Picture one arginine on a strand of our target, a tRNA_anti-like family protein from Acinetobacter. In the starting model, heavy-chain loops of an antibody Fv gather around it, while both chains reach over the neighboring loops. Everything I say about binding is estimated from computed structures, and none of it has been tested in the lab.

Here is the target: MIKKIILSLLLLQSTAIFAKTVQLDELYQRYSEADYSSLELAEYNTEVDFQAIVSALDENIEGGVLLEVAGLKDSTTALARVVPVDTAAAQFSQLQEGQKVHLKCTVEMASGSEYLSLGECAVK

And the starting Fv, numbered sequentially along each chain: VH: QVQLQQSGPELVKPGVSVKISCKASGYTFTRYPMYWVKQRPGQGLEWIGWIFPIDGKTKYNEKFKGKATLTADTSSSTASMQLSSLTSEDSAVYFCARTQDGAADYWGQGTSVTVSS VL: DIVLTQSPASLAVSLGQRATISCRASESVTAGSDHAVNWYQQKPGQPPKLLIYRASSLLSGIPARFSGSGSRTDFTLTINPVEADDVATYYCQQVLKLPLTFGSGTKLEIK

In silico complex, binder last:
Amino acid sequence: MIKKIILSLLLLQSTAIFAKTVQLDELYQRYSEADYSSLELAEYNTEVDFQAIVSALDENIEGGVLLEVAGLKDSTTALARVVPVDTAAAQFSQLQEGQKVHLKCTVEMASGSEYLSLGECAVK
Amino acid sequence: QVQLQQSGPELVKPGVSVKISCKASGYTFTRYPMYWVKQRPGQGLEWIGWIFPIDGKTKYNEKFKGKATLTADTSSSTASMQLSSLTSEDSAVYFCARTQDGAADYWGQGTSVTVSS
Amino acid sequence: DIVLTQSPASLAVSLGQRATISCRASESVTAGSDHAVNWYQQKPGQPPKLLIYRASSLLSGIPARFSGSGSRTDFTLTINPVEADDVATYYCQQVLKLPLTFGSGTKLEIK
């Protein structure tokens, strides 16, 4: 008689990757202290969720939609450049300077930039 | 119409210092780092360092520490590089460039420095 | 320091043909999906001009006959078809680690 031990397979329910909630000012401070390299950030290549103030609408060097955003502590100093996911580009084009926004973005590579590079962004 | 206008050519003797200016126009000077590049005649490009005009922070290529000093004057939208204790090895064209993520999308016209005895 | 070695050092191509310029890094310049290589064109007597950003992104206003590709240590700039206006020296640049470094350069001529 073979006794089989039923091993319960505990599957980690990690199918949902939650965006980390951050303060943009704190994220930027760590970025600047890392010699303006996002590669030293734990958030690099992950989604972050944050509030920001629109500083400018512009175009990136590829001619696409670009948003410059400030943190909540100093709305006059842009901290990040934000590029929308393609499906949100029209929505981003309607945002106005001074508007408070809630964004979810991927932290992208930035090296030798005064700004964090945040891509694949959507408005929450 | 982003423009970076550099100061004119310099012909100097060994041992002196020179200051090259780079006047920015057509964009918000404090929103883009400025970096400096050396190009010796018939040779490639060397990154000297960069300056972040918003807070004045600098980073230097170790090769140029003690040789180059970068400054920025936000009231005049002017970045400057001082080269000290010049030798013949410092004879080159020097460029300022506005950068985004290390990519230099606008360049000054270059400043020729010639060190001769 | 990350050394970028370009090949060939010089290249002569007939008008209308394809030019291929290689840039090899001494260590990977890719982090995740980010390929931290830019390409510049420098015509005689002029400052460098940015062509390609992050290995493959073409700047606004640069002709579509310029393209870039590659990952990790191996990157390529392609010019197809080559035109007379393309006589220049081409430089790759890595922006992953300080100090920022440029490739050795490739001079393109029309034969």
């Amino acid at each position: 008689m073979i006794k089989k031990i039923i091993l319960s397979l505990l599957l980690l329910q990690s199918t949902a990757i939650f965006a980390k909630t951050v303060q943009l000012d704190e994220l930027y401070q760590r970025y600047s202290e890392a010699d303006y390299s996002s590669l030293e950030l734990a958030e690099y290549n992950t989604e972050v969720d944050f509030q920001a103030i629109v500083s400018a609408l512009d175009e990136n060097i590829e001619g696409g939609v670009l948003l410059e955003v400030a943190g909540l502590k100093d709305s006059t100093t842009a901290l990040a450049r934000v590029v929308p996911v393609d499906t949100a580009a029209a929505q981003f084009s309607q945002l106005q300077e001074g508007q408070k926004v809630h964004l979810k973005c991927t932290v992208e590579m930035a090296s030798g930039s005064e700004y964090l590079s945040l891509g694949e962004c959507a408005v929450k | 119409q982003v423009q970076l206008q550099q100061s004119g050519p310099e012909l100097v003797k060994p041992g002196v210092s020179v200051k090259i200016s780079c006047k920015a126009s057509g964009y918000t000077f404090t929103r883009y780092p400025m970096y400096w590049v050396k190009q010796r005649p018939g040779q490639g490009l060397e990154w000297i360092g960069w300056i972040f005009p918003i807070d004045g922070k600098t980073k230097y290529n170790e090769k140029f520490k003690g040789k180059a000093t970068l400054t920025a004057d936000t009231s005049s939208s002017t970045a400057s590089m001082q080269l000290s204790s010049l030798t013949s090895e410092d004879s080159a064209v020097y460029f300022c460039a506005r950068t985004q993520d290390g990519a230099a999308d606008y360049w000054g016209q270059g400043t020729s420095v010639t060190v001769s005895s | 320091d990350i050394v970028l070695t370009q090949s060939p050092a010089s290249l002569a191509v007939s008008l209308g043909q394809r030019a291929t310029i290689s840039c090899r890094a001494s260590e990977s310049v890719t982090a995740g999906s980010d390929h931290a290589v830019n390409w510049y064109q420098q015509k005689p007597g002029q400052p460098p001009k940015l062509l390609i950003y992050r290995a493959s992104s073409l700047l606004s206003g640069i002709p579509a006959r310029f393209s870039g590709s590659g990952s990790r240590t191996d990157f390529t700039l392609t010019i197809n078809p080559v035109e007379a206006d393309d006589v220049a020296t081409y430089y790759c640049q890595q922006v992953l680690k300080l100090p920022l470094t440029f490739g050795s350069g490739t001079k393109l001529e029309i034969k």

That arginine is the target's Arg81. Our binder's residues are always labeled heavy or light, so the rest belong to the target.

The heavy Q100Y form is predicted to grip the target much more tightly. In CDR-H3, the glutamine hydrogen-bonds to Arg81; the tyrosine instead rests against both Arg81 and Ile61. A broad ring probably suits their greasy side-chain carbons better than a small amide does. This becomes the running best.

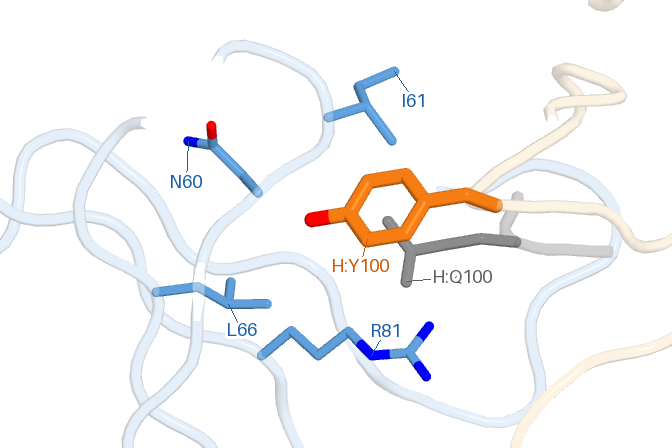
Heavy Q100Y, with the old side chain gray, the new one orange, and the target's Asn60, Ile61, Leu66 and Arg81 blue. Here and below, any dashes link polar atoms that lie close in one sampled model; the text counts only contacts that most of the models share.

In the mutant with heavy D55R and heavy G102R, the modeled interaction is greatly weakened. Heavy Asp55 hydrogen-bonds to Tyr36, and heavy Gly102 pairs backbone to backbone with Ser111. With the arginines, no reliable pose emerges. Crowding at the glycine is plausible, but either mutation could be responsible.

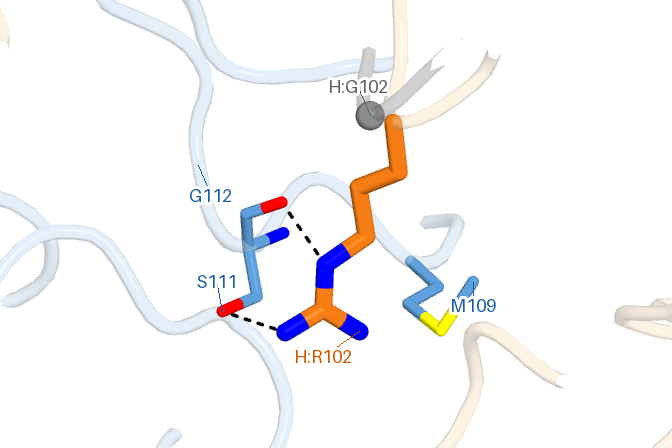
Heavy G102R beside the target's Met109, Ser111 and Gly112.

Here's my read on heavy R31P with heavy F52W: probably a large loss in predicted affinity. Proline still touches Tyr115 but gives up the arginine's salt bridge to Glu68 and backbone hydrogen bond to Arg81. Tryptophan gains a bond to the Gly112 backbone but loses the phenylalanine's contact with Ser113. We can't divide the blame.

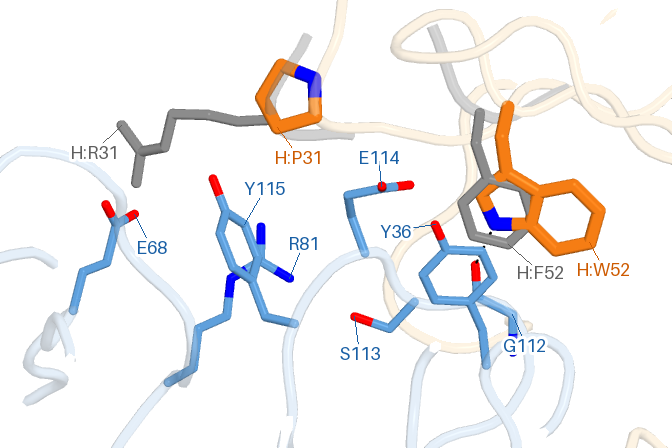
Heavy F52W and R31P among the target's Tyr36, Glu68, Arg81, Gly112, Ser113, Glu114 and Tyr115.

Once light D34E is introduced, we expect a weaker binder. Glutamate keeps the aspartate's hydrogen bonds to Tyr44 and the Met109 backbone, but its extra carbon brings negative charge near Glu108, which likely repels it. Backbone bonds to Ser111 and Ile61 also disappear elsewhere.

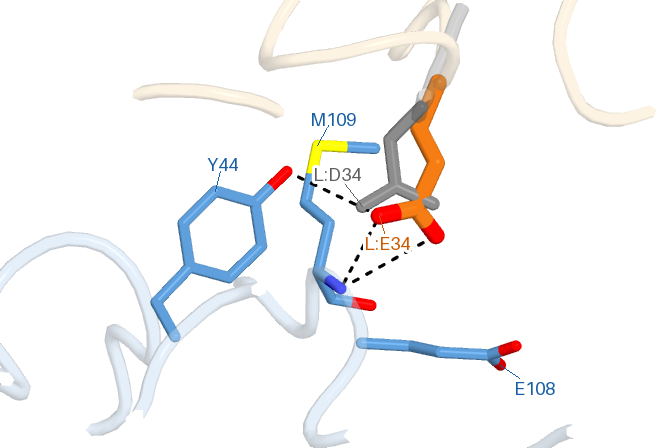
Light D34E with the target's Tyr44, Glu108 and Met109.

The form carrying heavy I54G and light L59A is predicted to hold on far less tightly. Glycine loses the isoleucine's contact with Glu114, and alanine only grazes Ile61, where leucine sat snugly. Heavy Gly102 also lets go of Ser111. Together, these truncations seem to strip away useful packing.

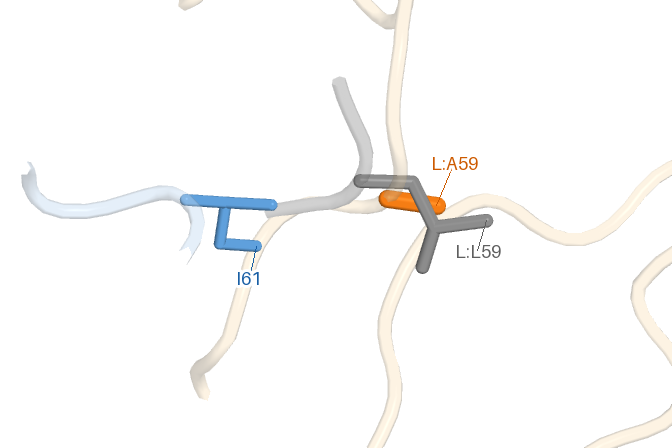
Light L59A near the target's Ile61, with the old binder laid onto the new pose.

In the light S60T mutant, the computed interaction is essentially preserved. Threonine retains the serine's backbone pairing with Ile61 and adds hydrogen bonds to the backbone from Ile61 to Gly63. Perhaps these merely replace bonds to water. The running best stays put.

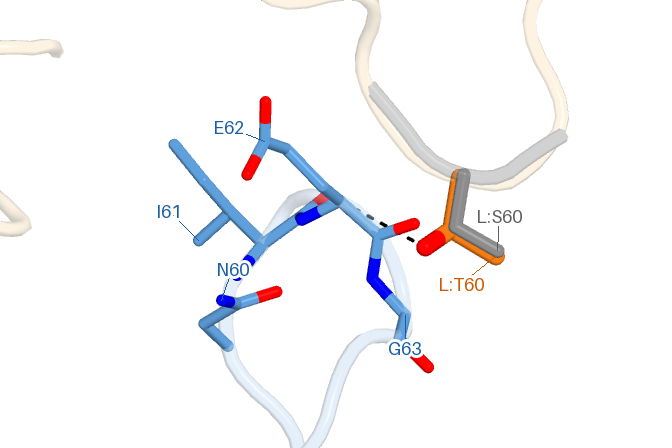
Light S60T alongside the target's Asn60, Ile61, Glu62 and Gly63.

My read on heavy D101L is a steep drop in predicted affinity. This CDR-H3 aspartate lies against Ala110 and hydrogen-bonds to the Ser111 backbone. A leucine side chain cannot make that bond, which may be why the model finds no dependable pose.

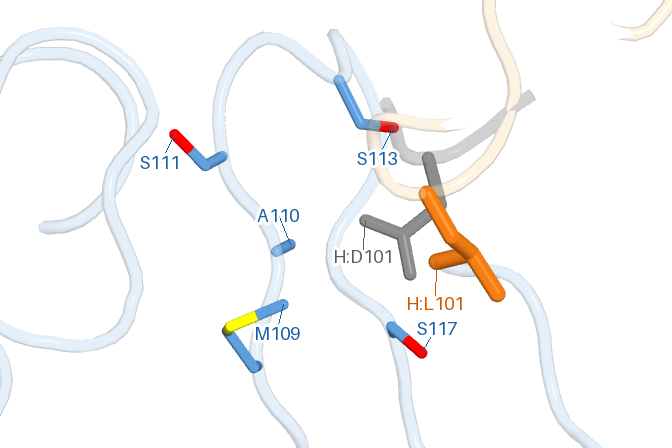
Heavy D101L with the target's Met109, Ala110, Ser111, Ser113 and Ser117.

With heavy F52N, the Fv becomes a much weaker binder in the model. The CDR-H2 phenylalanine covers Tyr36 and the stretch from Gly112 to Glu114. Asparagine keeps Tyr36 and bonds to the Gly112 backbone, but the remaining packing goes, as does heavy Gly102's bond to Ser111. Broad coverage appears to matter more here than an added hydrogen bond.

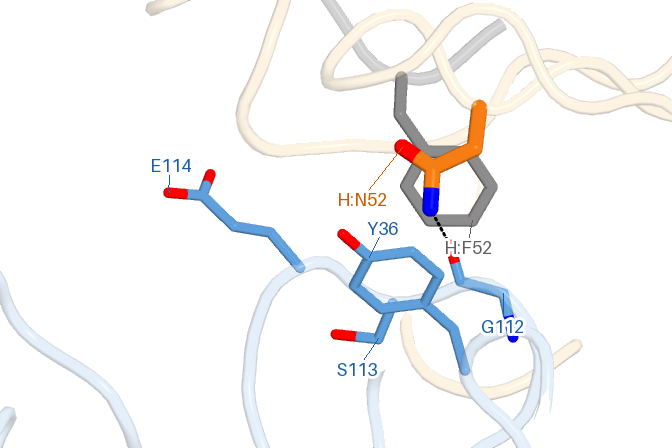
Heavy F52N facing the target's Tyr36, Gly112, Ser113 and Glu114.

The light S33H form is expected to grip about as tightly. Serine just brushes Asn45, whereas histidine hydrogen-bonds to it. A bond at what looks like the interface's edge may earn little, and the mutation isn't kept.

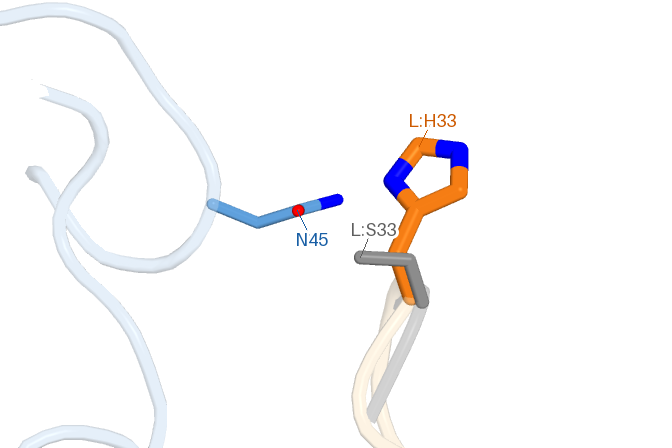
Light S33H next to the target's Asn45.

In the mutant combining heavy D105T and light L96A, predicted binding is sharply weakened. Heavy 105 skims Ile61 either way. Light 96 goes from glancing contacts with Leu39 and Met109 to resting on Met109 alone. Elsewhere, heavy Lys57 loses its salt bridge to Asp35, and light Ala31 its backbone bond to Tyr44. The local changes hardly explain so large a loss.

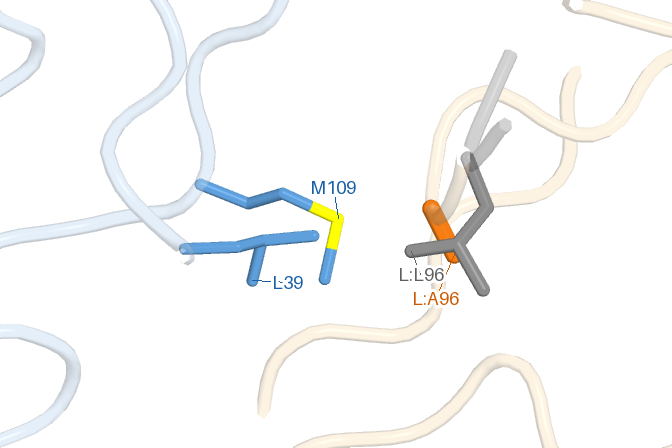
Light L96A with the target's Leu39 and Met109.

For heavy I54R with light L59I, my read is probably a gain in modeled affinity. Light 59 stays against Ile61. Heavy 54 exchanges packing on Glu114 for faint contacts with Thr77, Ala78, Glu114 and Tyr115, while some heavy-chain contacts with Asp35 and Tyr115 drop out. Positive charge near Glu114 may help, though the contacts don't settle it. Both mutations enter the running best.

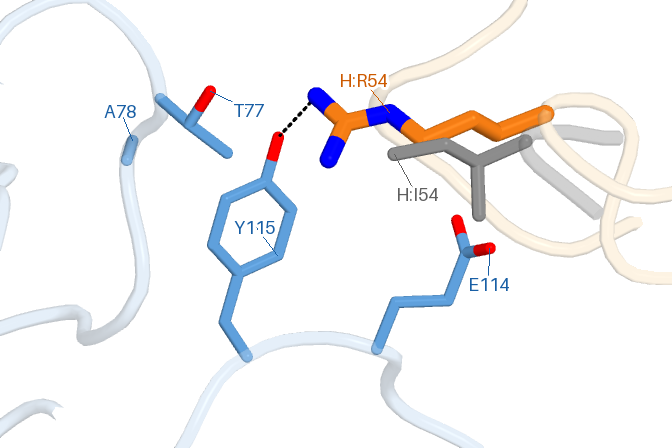
Heavy I54R near the target's Thr77, Ala78, Glu114 and Tyr115.

Once heavy P33S and heavy D55N are added, we have a tighter predicted binder. Serine hydrogen-bonds to the Gly112 backbone, which proline scarcely reached. Asparagine keeps the aspartate's bond to Tyr36 without placing negative charge near Glu114. Heavy Arg54 also settles against Tyr115. Either mutation could be helping, and both are carried forward.

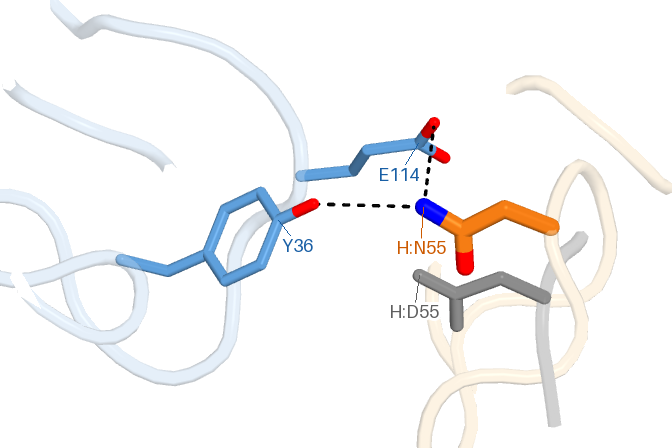
Heavy D55N with the target's Tyr36 and Glu114.

The form with heavy T99V and light H35E grips about as well, by prediction. Threonine grazes Gly112, and valine grazes both Gly112 and Ser111. Neither residue at light 35 holds a lasting contact. With so little at stake, a tie makes sense, and the running best stands.

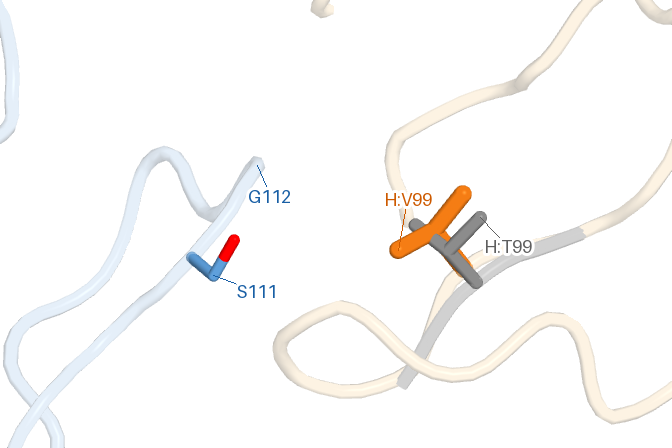
Heavy T99V beside the target's Ser111 and Gly112.

In the mutant with light S33V and light V95G, the computed interaction is much weakened. Light 33 brushes Tyr44 and Asn45 before and after. Glycine at light 95, however, loses the valine's packing and backbone bond with Ser111. Heavy Gly102 releases Ser111 too, and heavy Arg54 leaves Tyr115. I suspect the glycine loosens CDR-L3, though it isn't tested alone.

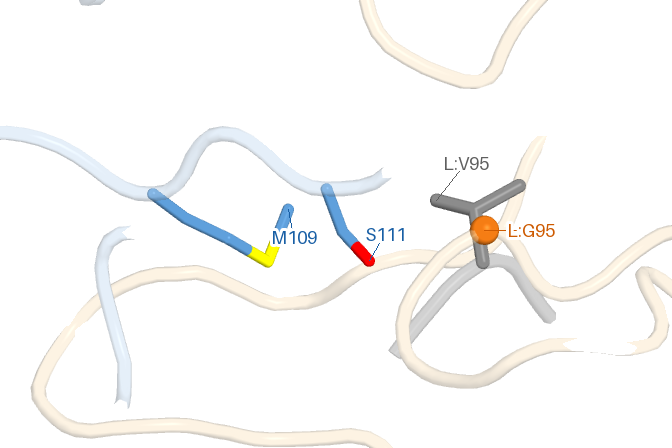
Light V95G with the target's Met109 and Ser111.

The best design overall carries heavy P33S, I54R, D55N and Q100Y, plus light L59I. It is predicted to bind far better than the start, with a confidently modeled interface in which heavy Arg54 now forms a salt bridge with Glu114.

Here is its sequence: VH: QVQLQQSGPELVKPGVSVKISCKASGYTFTRYSMYWVKQRPGQGLEWIGWIFPRNGKTKYNEKFKGKATLTADTSSSTASMQLSSLTSEDSAVYFCARTYDGAADYWGQGTSVTVSS VL: DIVLTQSPASLAVSLGQRATISCRASESVTAGSDHAVNWYQQKPGQPPKLLIYRASSLISGIPARFSGSGSRTDFTLTINPVEADDVATYYCQQVLKLPLTFGSGTKLEIK

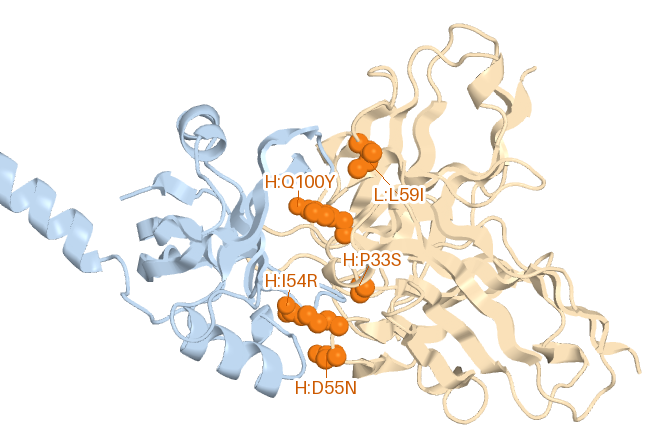
The final complex, with the target pale blue, the binder pale orange, and side chains that differ from the start as orange spheres.

So what does this target want? The predictions favor a tyrosine at heavy 100, bridging Ile61 and Arg81, and a phenylalanine at heavy 52, covering Tyr36 and the Gly112 loop. They favor holding Ser111 through heavy Asp101, heavy Gly102 and light Val95, with the short light Asp34 serving Tyr44 and Met109.

From paired mutations, so more tentatively, they favor serine at heavy 33, arginine at heavy 31 and 54 facing the glutamates, neutral asparagine at heavy 55, and a sizable aliphatic side chain at light 59. They argue against pushing acids toward Glu108 or Glu114, trimming side chains that pack, or disturbing the bonds to Ser111. Extra hydrogen bonds alone promise little.